A histidine on a strand near the N-terminus of bacterial D,D-heptose 1,7-bisphosphate phosphatase sits at the centre of the site targeted here, with a phenylalanine on either side. The starting design is a 63-residue minibinder. All structures are predictions, and every shift in binding is a model's assessment of them, not a measurement.

Target sequence: MQNTVFNLNLLQFHFIPILKKNNLFLDRDGIINKAIIRNKEISSPRSYEEFILYEDLKILNDSLIENNFNKIVISNQPDIERGTIDLELIKKINQLIYKEINVNSIYICPHTNDKMCKCRKPNTGLIEEYFKKYQRLGKNFFIGDTIKDLKCSKTLSIPFILRKTQYNKNLVNCSDFAIDSLNDLKNIFYNNL

Starting binder: MDDDDDDDGYFPEYIFVTTNEKDKWYEVEAIFRSGGSKKSIKYKLETYEEMEELKEKLKRRRR

The predicted pose of the binder on its target:
């Protein structure tokens, strides 16, 4: 029995050039796709069949959002280091995300907590990697569903939009915005662009 | 001086980047669709700056 230690810093997928000043940072699990429950804990899909998109995801293609924001996915995927998923599954999932919402780029931390890395949320390394290249000139928002997303966003002084779920009600009062559906985003952006 | 990477008409479908901070190598994989099949070209680079330059050059072709 041997465990393969993944010696990668982070993974990046780039689909569409970064040409806009405003950025919408998105968690994957719980925002784009339904989270998986394993042993009463929040987990990630481990097969393509477990990757189920939310139906309200279509709002991210609305002209208000599409014309004003780069869309950047920021995701912890420790199943990569665990060896419970492979990179071919990640590539397939990310191509689906691109087809569904015209995502510009996807940044992934492949580490478990035991690595003490700088990229795994609540650490800010995934978003900091993005900002090494792209100057922070416009408005930024981070949509997430967990305390890790909230803490990452707060450290970077990025307004946090909580997608409310049954497991995150305690985060509503510490979030800059809280929504029941991604369809609520248009009201937020109309009032804040 | 002839630089064919500017005008060839092949644009990557996407770019996949892996970094290894400990061993200081960077890999850029450009994935293309050609004639109904997918092909990839991998570039191994020794510095962050080389990796970023190539990444940006390949992204500009995908307009």
């Amino acid at each position: 029995m041997q465990n393969t230690v993944f010696n990668l810093n982070l993974l990046q997928f780039h689909f569409i050039p970064i040409l806009k000043k405003n950025n919408l940072f998105l968690d994957r699990d719980g925002i784009i796709n339904k989270a998986i429950i394993r042993n009463k804990e929040i987990s990630s899909p481990r097969s393509y069949e477990e990757f189920i998109l939310y139906e309200d995801l279509k709002i991210l293609n609305d002209s208000l959002i599409e014309n004003n924001f780069n869309k950047i996915v920021i995701s912890n995927q420790p199943d990569i280091e665990r060896g419970t998923i492979d990179l071919e599954l990640i590539k397939k999932i990310n191509q689906l995300i691109y087809k569904e919402i015209n995502v510009n780029s996807i940044y992934i931390c492949p580490h478990t907590n035991d690595k003490m890395c700088k990229c795994r949320k609540p650490n800010t390394g995934l978003i900091e990697e993005y900002f090494k290249k792209y100057q922070r000139l416009g408005k930024n928002f981070f949509i997430g569903d967990t305390i890790k997303d909230l803490k990452c966003s707060k450290t970077l002084s990025i307004p946090f939009i909580l997608r409310k779920t049954q497991y995150n009600k305690n985060l509503v009062n510490c979030s800059d915005f809280a929504i029941d559906s991604l369809n609520d985003l248009k009201n937020i952006f109309y009032n804040n662009l | 001086m002839d630089d064919d990477d500017d005008d060839d008409g092949y644009f990557p479908e996407y770019i996949f980047v892996t970094t290894n901070e400990k061993d200081k190598w960077y890999e850029v994989e450009a994935i293309f669709r050609s004639g109904g099949s997918k092909k990839s070209i991998k570039y191994k680079l020794e510095t962050y700056e080389e990796m970023e330059e190539l990444k940006e050059k390949l992204k500009r072709r995908r307009r």

The binder's first strand pairs with the target's strand, forming backbone hydrogen bonds to target N9, Q12 and that histidine, H14. Binder Y14, F16 and E29 reach toward the target helix bearing K91 and Q95, while the binder's second helix meets target H14, E129, K133 and Y134. Each round alters the working design, the best one so far.

In round 1, F16L/V17N sharply reduces predicted binding. Binder F16 lies against target L11, F13, L87 and K91, and V17 pairs with target Q12. The variant has no reliable placement, possibly because leucine fills less space and asparagine suits a strand less well.

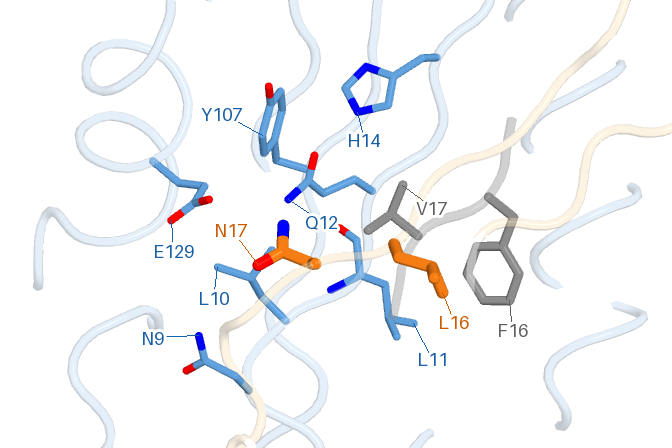
F16L/V17N overlaid on the earlier pose near target L11 and Q12, with old side chains gray, new ones orange and target residues blue. In every panel, a dashed line is a polar contact in that particular model; the text goes by what most predictions agree on, which may be fewer bonds.

With E29M in round 2, predicted affinity decreases steeply. The glutamate, on the binder's second strand, forms a salt bridge with target K91 that neutral methionine cannot make. The model no longer settles on a complex, suggesting that this charge pair helps position the binder.

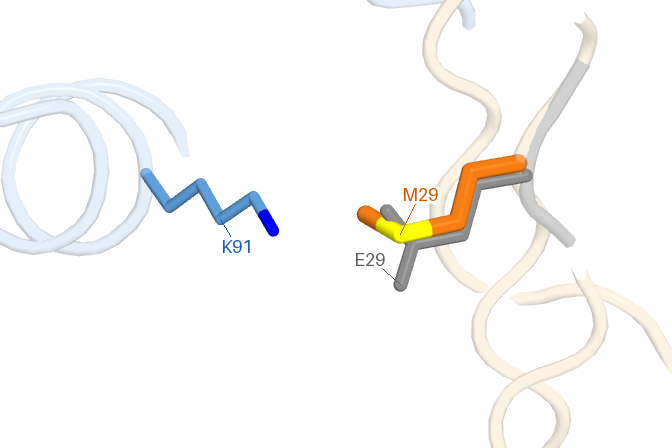
E29M overlaid on the earlier pose beside target K91.

Round 3 combines V17L/E21R/E29G, and predicted binding is greatly reduced. The changes affect the contact with target Q12, a loop contact with N9 and the K91 salt bridge. No dependable pose emerges, and although losing the bridge might suffice, the effects cannot be separated.

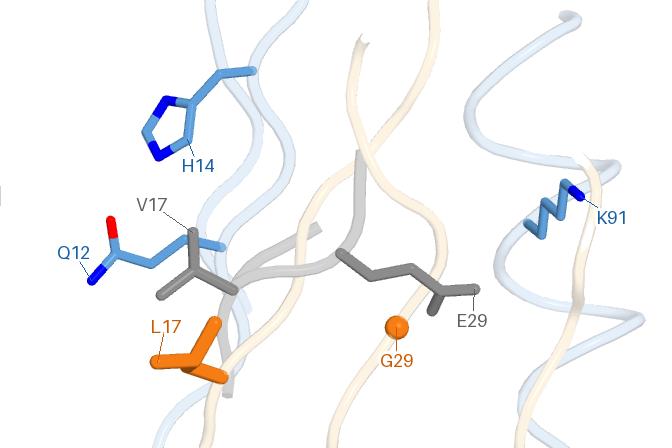
V17L and E29G with target Q12, H14 and K91.

Predicted affinity increases with R62L in round 4. The arginine, in the binder's C-terminal loop, has no lasting contact, whereas leucine rests on target H14, F15 and P17. A nonpolar side chain probably suits these ring surfaces better. R62L enters the working design.

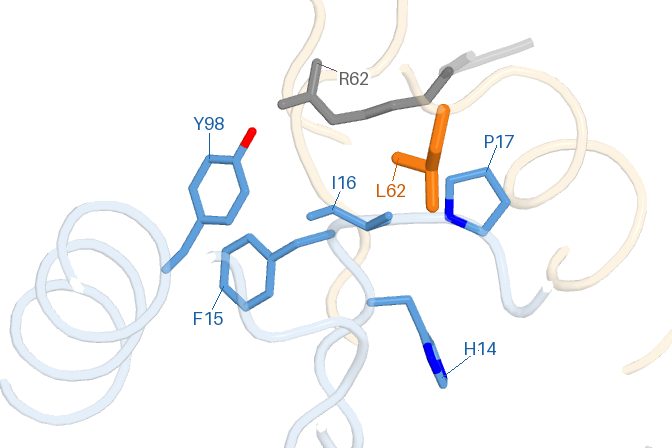
R62L beside target H14, F15 and P17.

For I15Q/F16V/K59T in round 5, predicted binding is much reduced. Binder I15 pairs with the backbone of target H14, F16 covers L11 and F13, and K59 touches H14 and hydrogen-bonds to Y134. The variant's placement is uncertain, leaving the contribution of each change unknown.

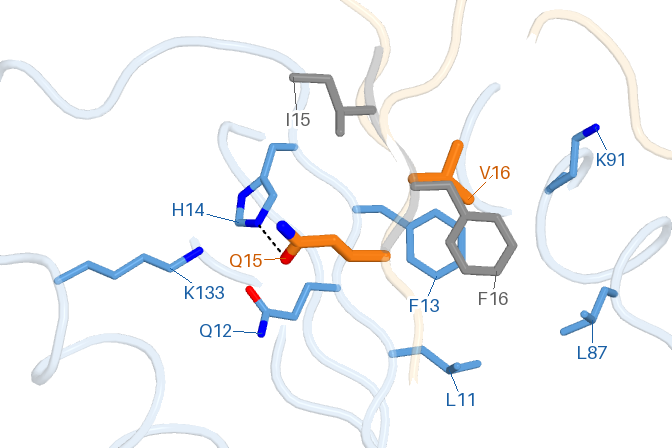
F16V and I15Q near target L11, F13, H14 and K91.

Round 6 tests E29N/K55R, and predicted affinity decreases markedly, without a credible complex. Asparagine lacks the charge to pair with target K91. Arginine keeps the charge of binder K55 but may alter its hydrogen bond to target Q12 and its fit against H14.

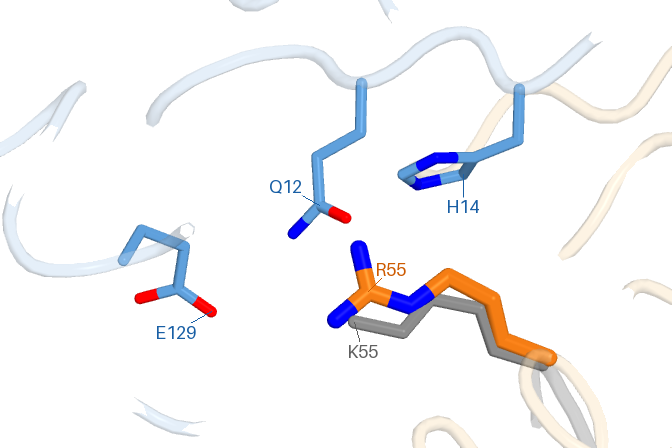
K55R overlaid on the earlier pose near target Q12, H14 and E129.

E13W/V17Q, in round 7, strongly reduces predicted binding. Binder E13 only grazes target H14 and F15, while V17 sits against Q12 in the middle of the paired strand. With no trustworthy pose, either the added bulk or the loss of valine could be responsible.

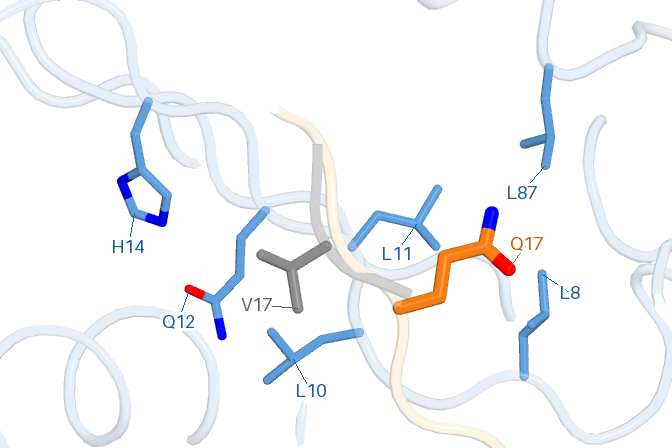
V17Q overlaid on the earlier pose near target L10, Q12 and H14.

In round 8, K22D/K59M greatly improves predicted binding. Binder position 22 trades a faint contact with target N7 for one with N9. M59 gives up the hydrogen bond to target Y134 but stays against H14, where an uncharged chain may fit better. Binder Y48 also gains contact with target K132, and L62 with I16. Neither change is tested alone, and both are carried forward.

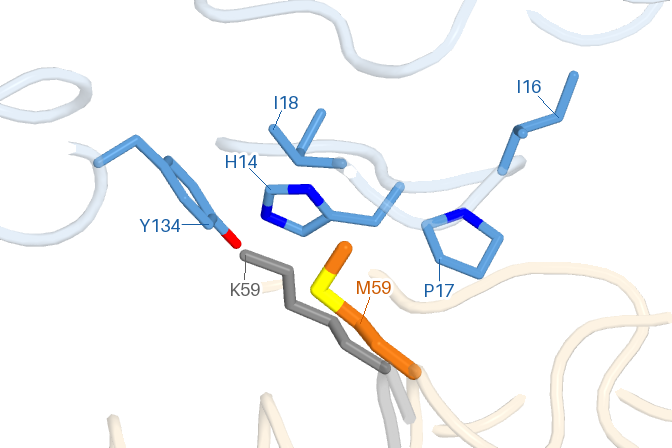
K59M with target H14, I16, P17 and Y134.

V17N on its own, in round 9, brings a large decrease in predicted affinity. The backbone bond to target Q12 survives, but the packing against it disappears. Binder E21 loses its hydrogen bond to target N9 and Y48 its packing on E129 and K132, although E56 gains a salt bridge with K133. Valine's branched, strand-favoring shape may keep the wider interface seated.

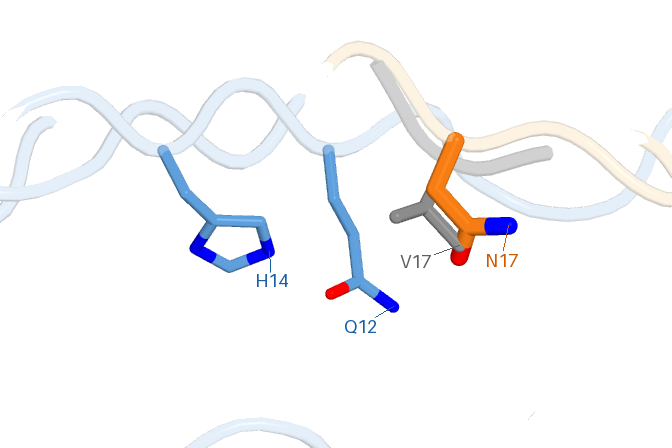
V17N beside target Q12 and H14.

Predicted binding is essentially unchanged by E21V in round 10. The binder loop loses its hydrogen bond and most of its contact with target N9, while binder K38 gains a bond to target Q95. The loop contact appears dispensable, and the working design stays as it is.

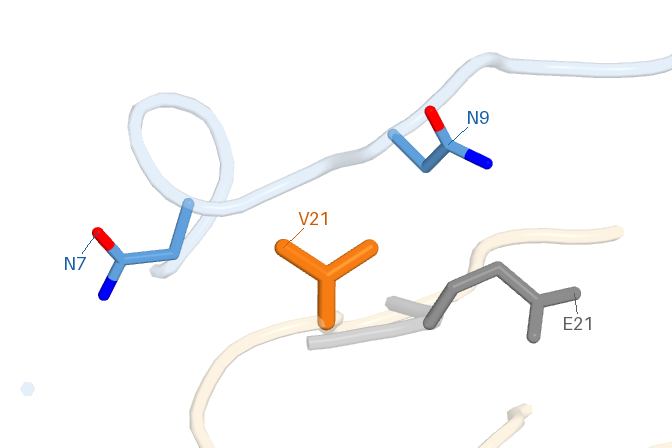
E21V near target N7 and N9.

Round 11 introduces F16H/L62M, for which predicted affinity decreases substantially. Histidine still meets target F13 and K91 but loses L11 and L87, as might be expected of a smaller, more polar ring. Methionine retains only target F15 from the stretch that leucine covers. Either loss may contribute.

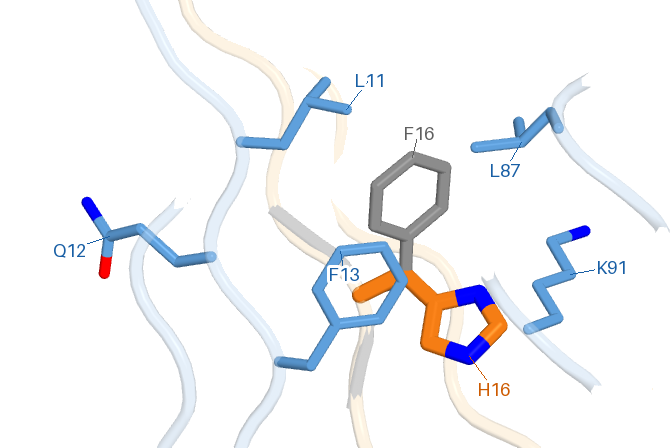
F16H among target L11, F13, L87 and K91.

With Y14I in round 12, predicted binding is reduced. Isoleucine on the binder's first strand keeps target F15 and Q95 but no longer reaches F13. Binder I15 gains packing on target H14, which apparently does not replace what the broad aromatic ring provides.

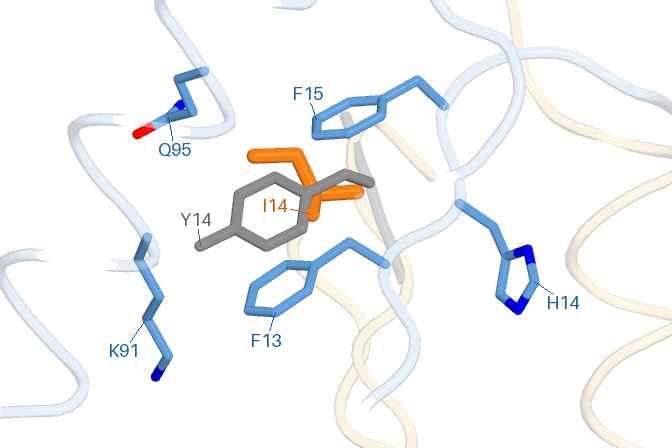
Y14I near target F13, F15 and Q95.

Predicted affinity decreases sharply for E13W/F16Y/L62F in round 13. Binder W13 settles against target Q95 and F62 preserves leucine's contacts, but Y16 loses target L87 and K91, and E21 its bond to N9. Tyrosine's hydroxyl may be unwelcome in this largely nonpolar spot, though that change is not isolated.

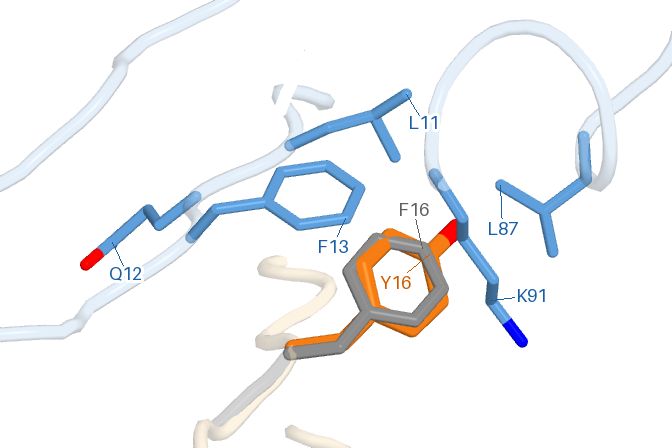
F16Y among target L11, F13, L87 and K91.

E56Q/L62I leaves predicted binding about the same in round 14. Binder Q56 retains the contact with target K133 and the hydrogen bond to Y134, while I62 touches only F15. Binder E52 gains packing on K133 as Y48 loses it on K132. Leucine's full reach may therefore not be essential, or the effects may offset. Neither change is kept.

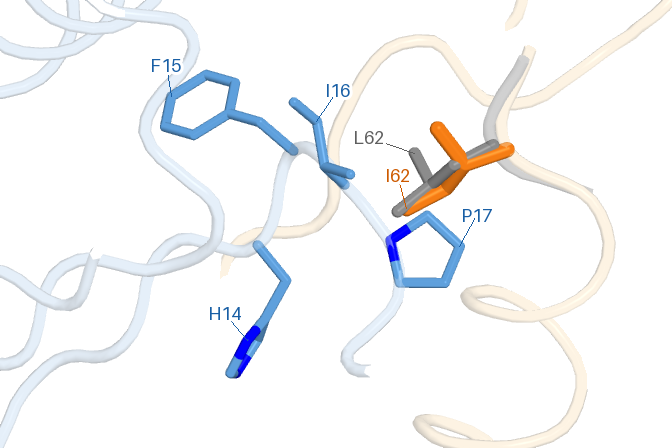
L62I beside target H14, F15, I16 and P17.

In round 15, I15S/N20Q causes a large decrease in predicted affinity and leaves the pose unresolved. Binder I15 pairs with target H14, and N20 bonds to the backbone of N7 in the starting complex. Serine may support the strand less well, or the longer glutamine may misplace its amide.

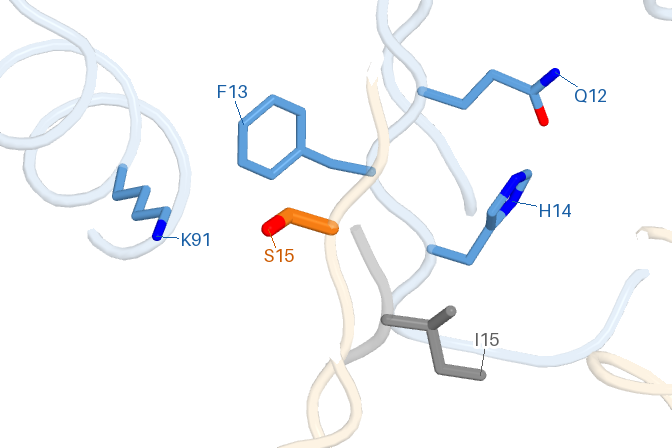
I15S overlaid on the earlier pose near target F13 and H14.

T19I, in round 16, makes little difference to predicted binding. The binder strand's backbone bond shifts from target N9 to L10, and isoleucine packs against that leucine. The new nonpolar contact brings no clear benefit by itself, and the change is set aside.

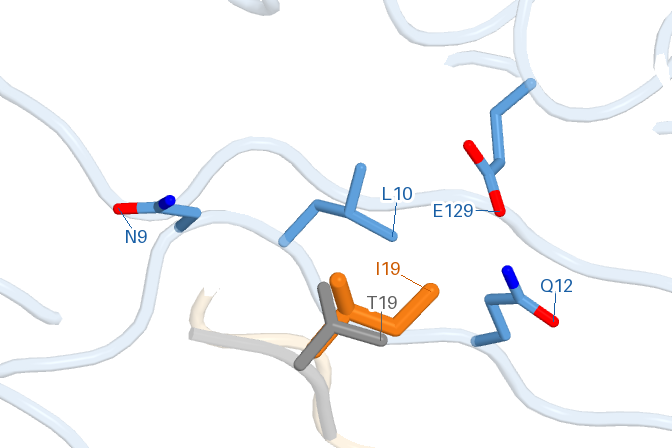
T19I near target N9 and L10.

Predicted binding is also effectively unchanged with I15V in round 17. The backbone bond to target H14 persists, consistent with either branched residue supporting the strand. The working design retains isoleucine.

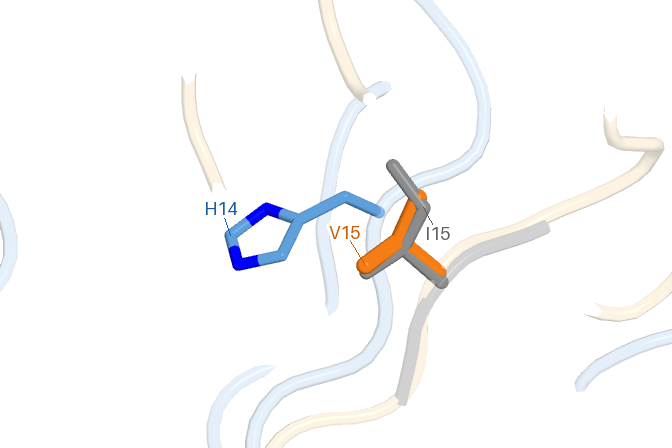
I15V beside target H14.

Round 18 applies T19I/K38M/E56Y, and predicted affinity increases. Binder I19 again pairs with and packs on target L10, while position 38 exchanges a marginal contact with target E88 for one with Q95. Y56 lies against target K133 and Y134 without glutamate's hydrogen bond, perhaps offering a broader surface. Since T19I alone is neutral, the gain probably involves the other changes, but neither is isolated. All three are adopted.

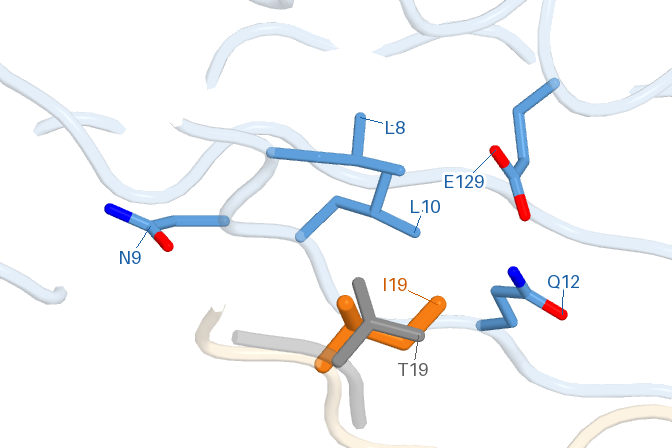
T19I with target L8, N9, L10 and Q12.

The best design overall carries T19I/K22D/K38M/E56Y/K59M/R62L. Its interface is modelled with confidence, and its predicted binding is greatly improved over the start.

Final binder: MDDDDDDDGYFPEYIFVTINEDDKWYEVEAIFRSGGSMKSIKYKLETYEEMEELKYKLMRRLR

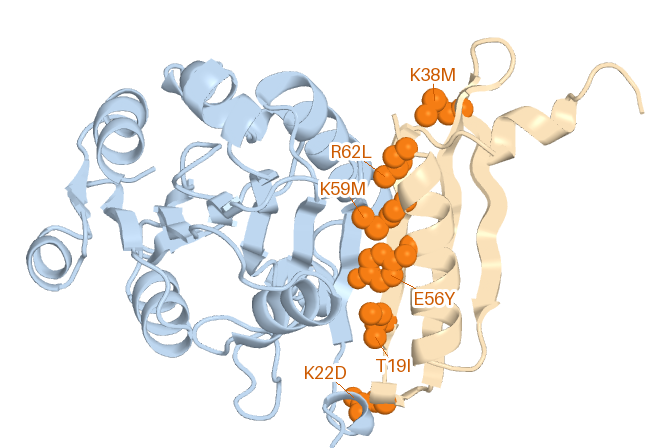
The final complex, with the target pale blue, the binder pale orange and side chains that differ from the start as orange spheres.

For this target, the predictions favor a binder strand paired with target L10, Q12 and H14, using branched nonpolar residues: valine at binder position 17 and isoleucine or valine at 15. They favor tyrosine at 14 against target F13 and F15, and glutamate at 29 opposite K91. Phenylalanine at 16 covers target L11, F13, L87 and K91, and every variant replacing it fares much worse, though always alongside other changes.

Beyond the strand, the predictions favor a nonpolar residue such as leucine at binder position 62, over target H14 to P17. Methionine at 59 against H14 and tyrosine at 56 against K133 and Y134 are supported only in combinations, while positions 19 and 21 appear tolerant. The changes to avoid, by these predictions, are removing the charge at 29, placing a polar amide at 17, and giving up the aromatic side chains at 14 and, less certainly, 16.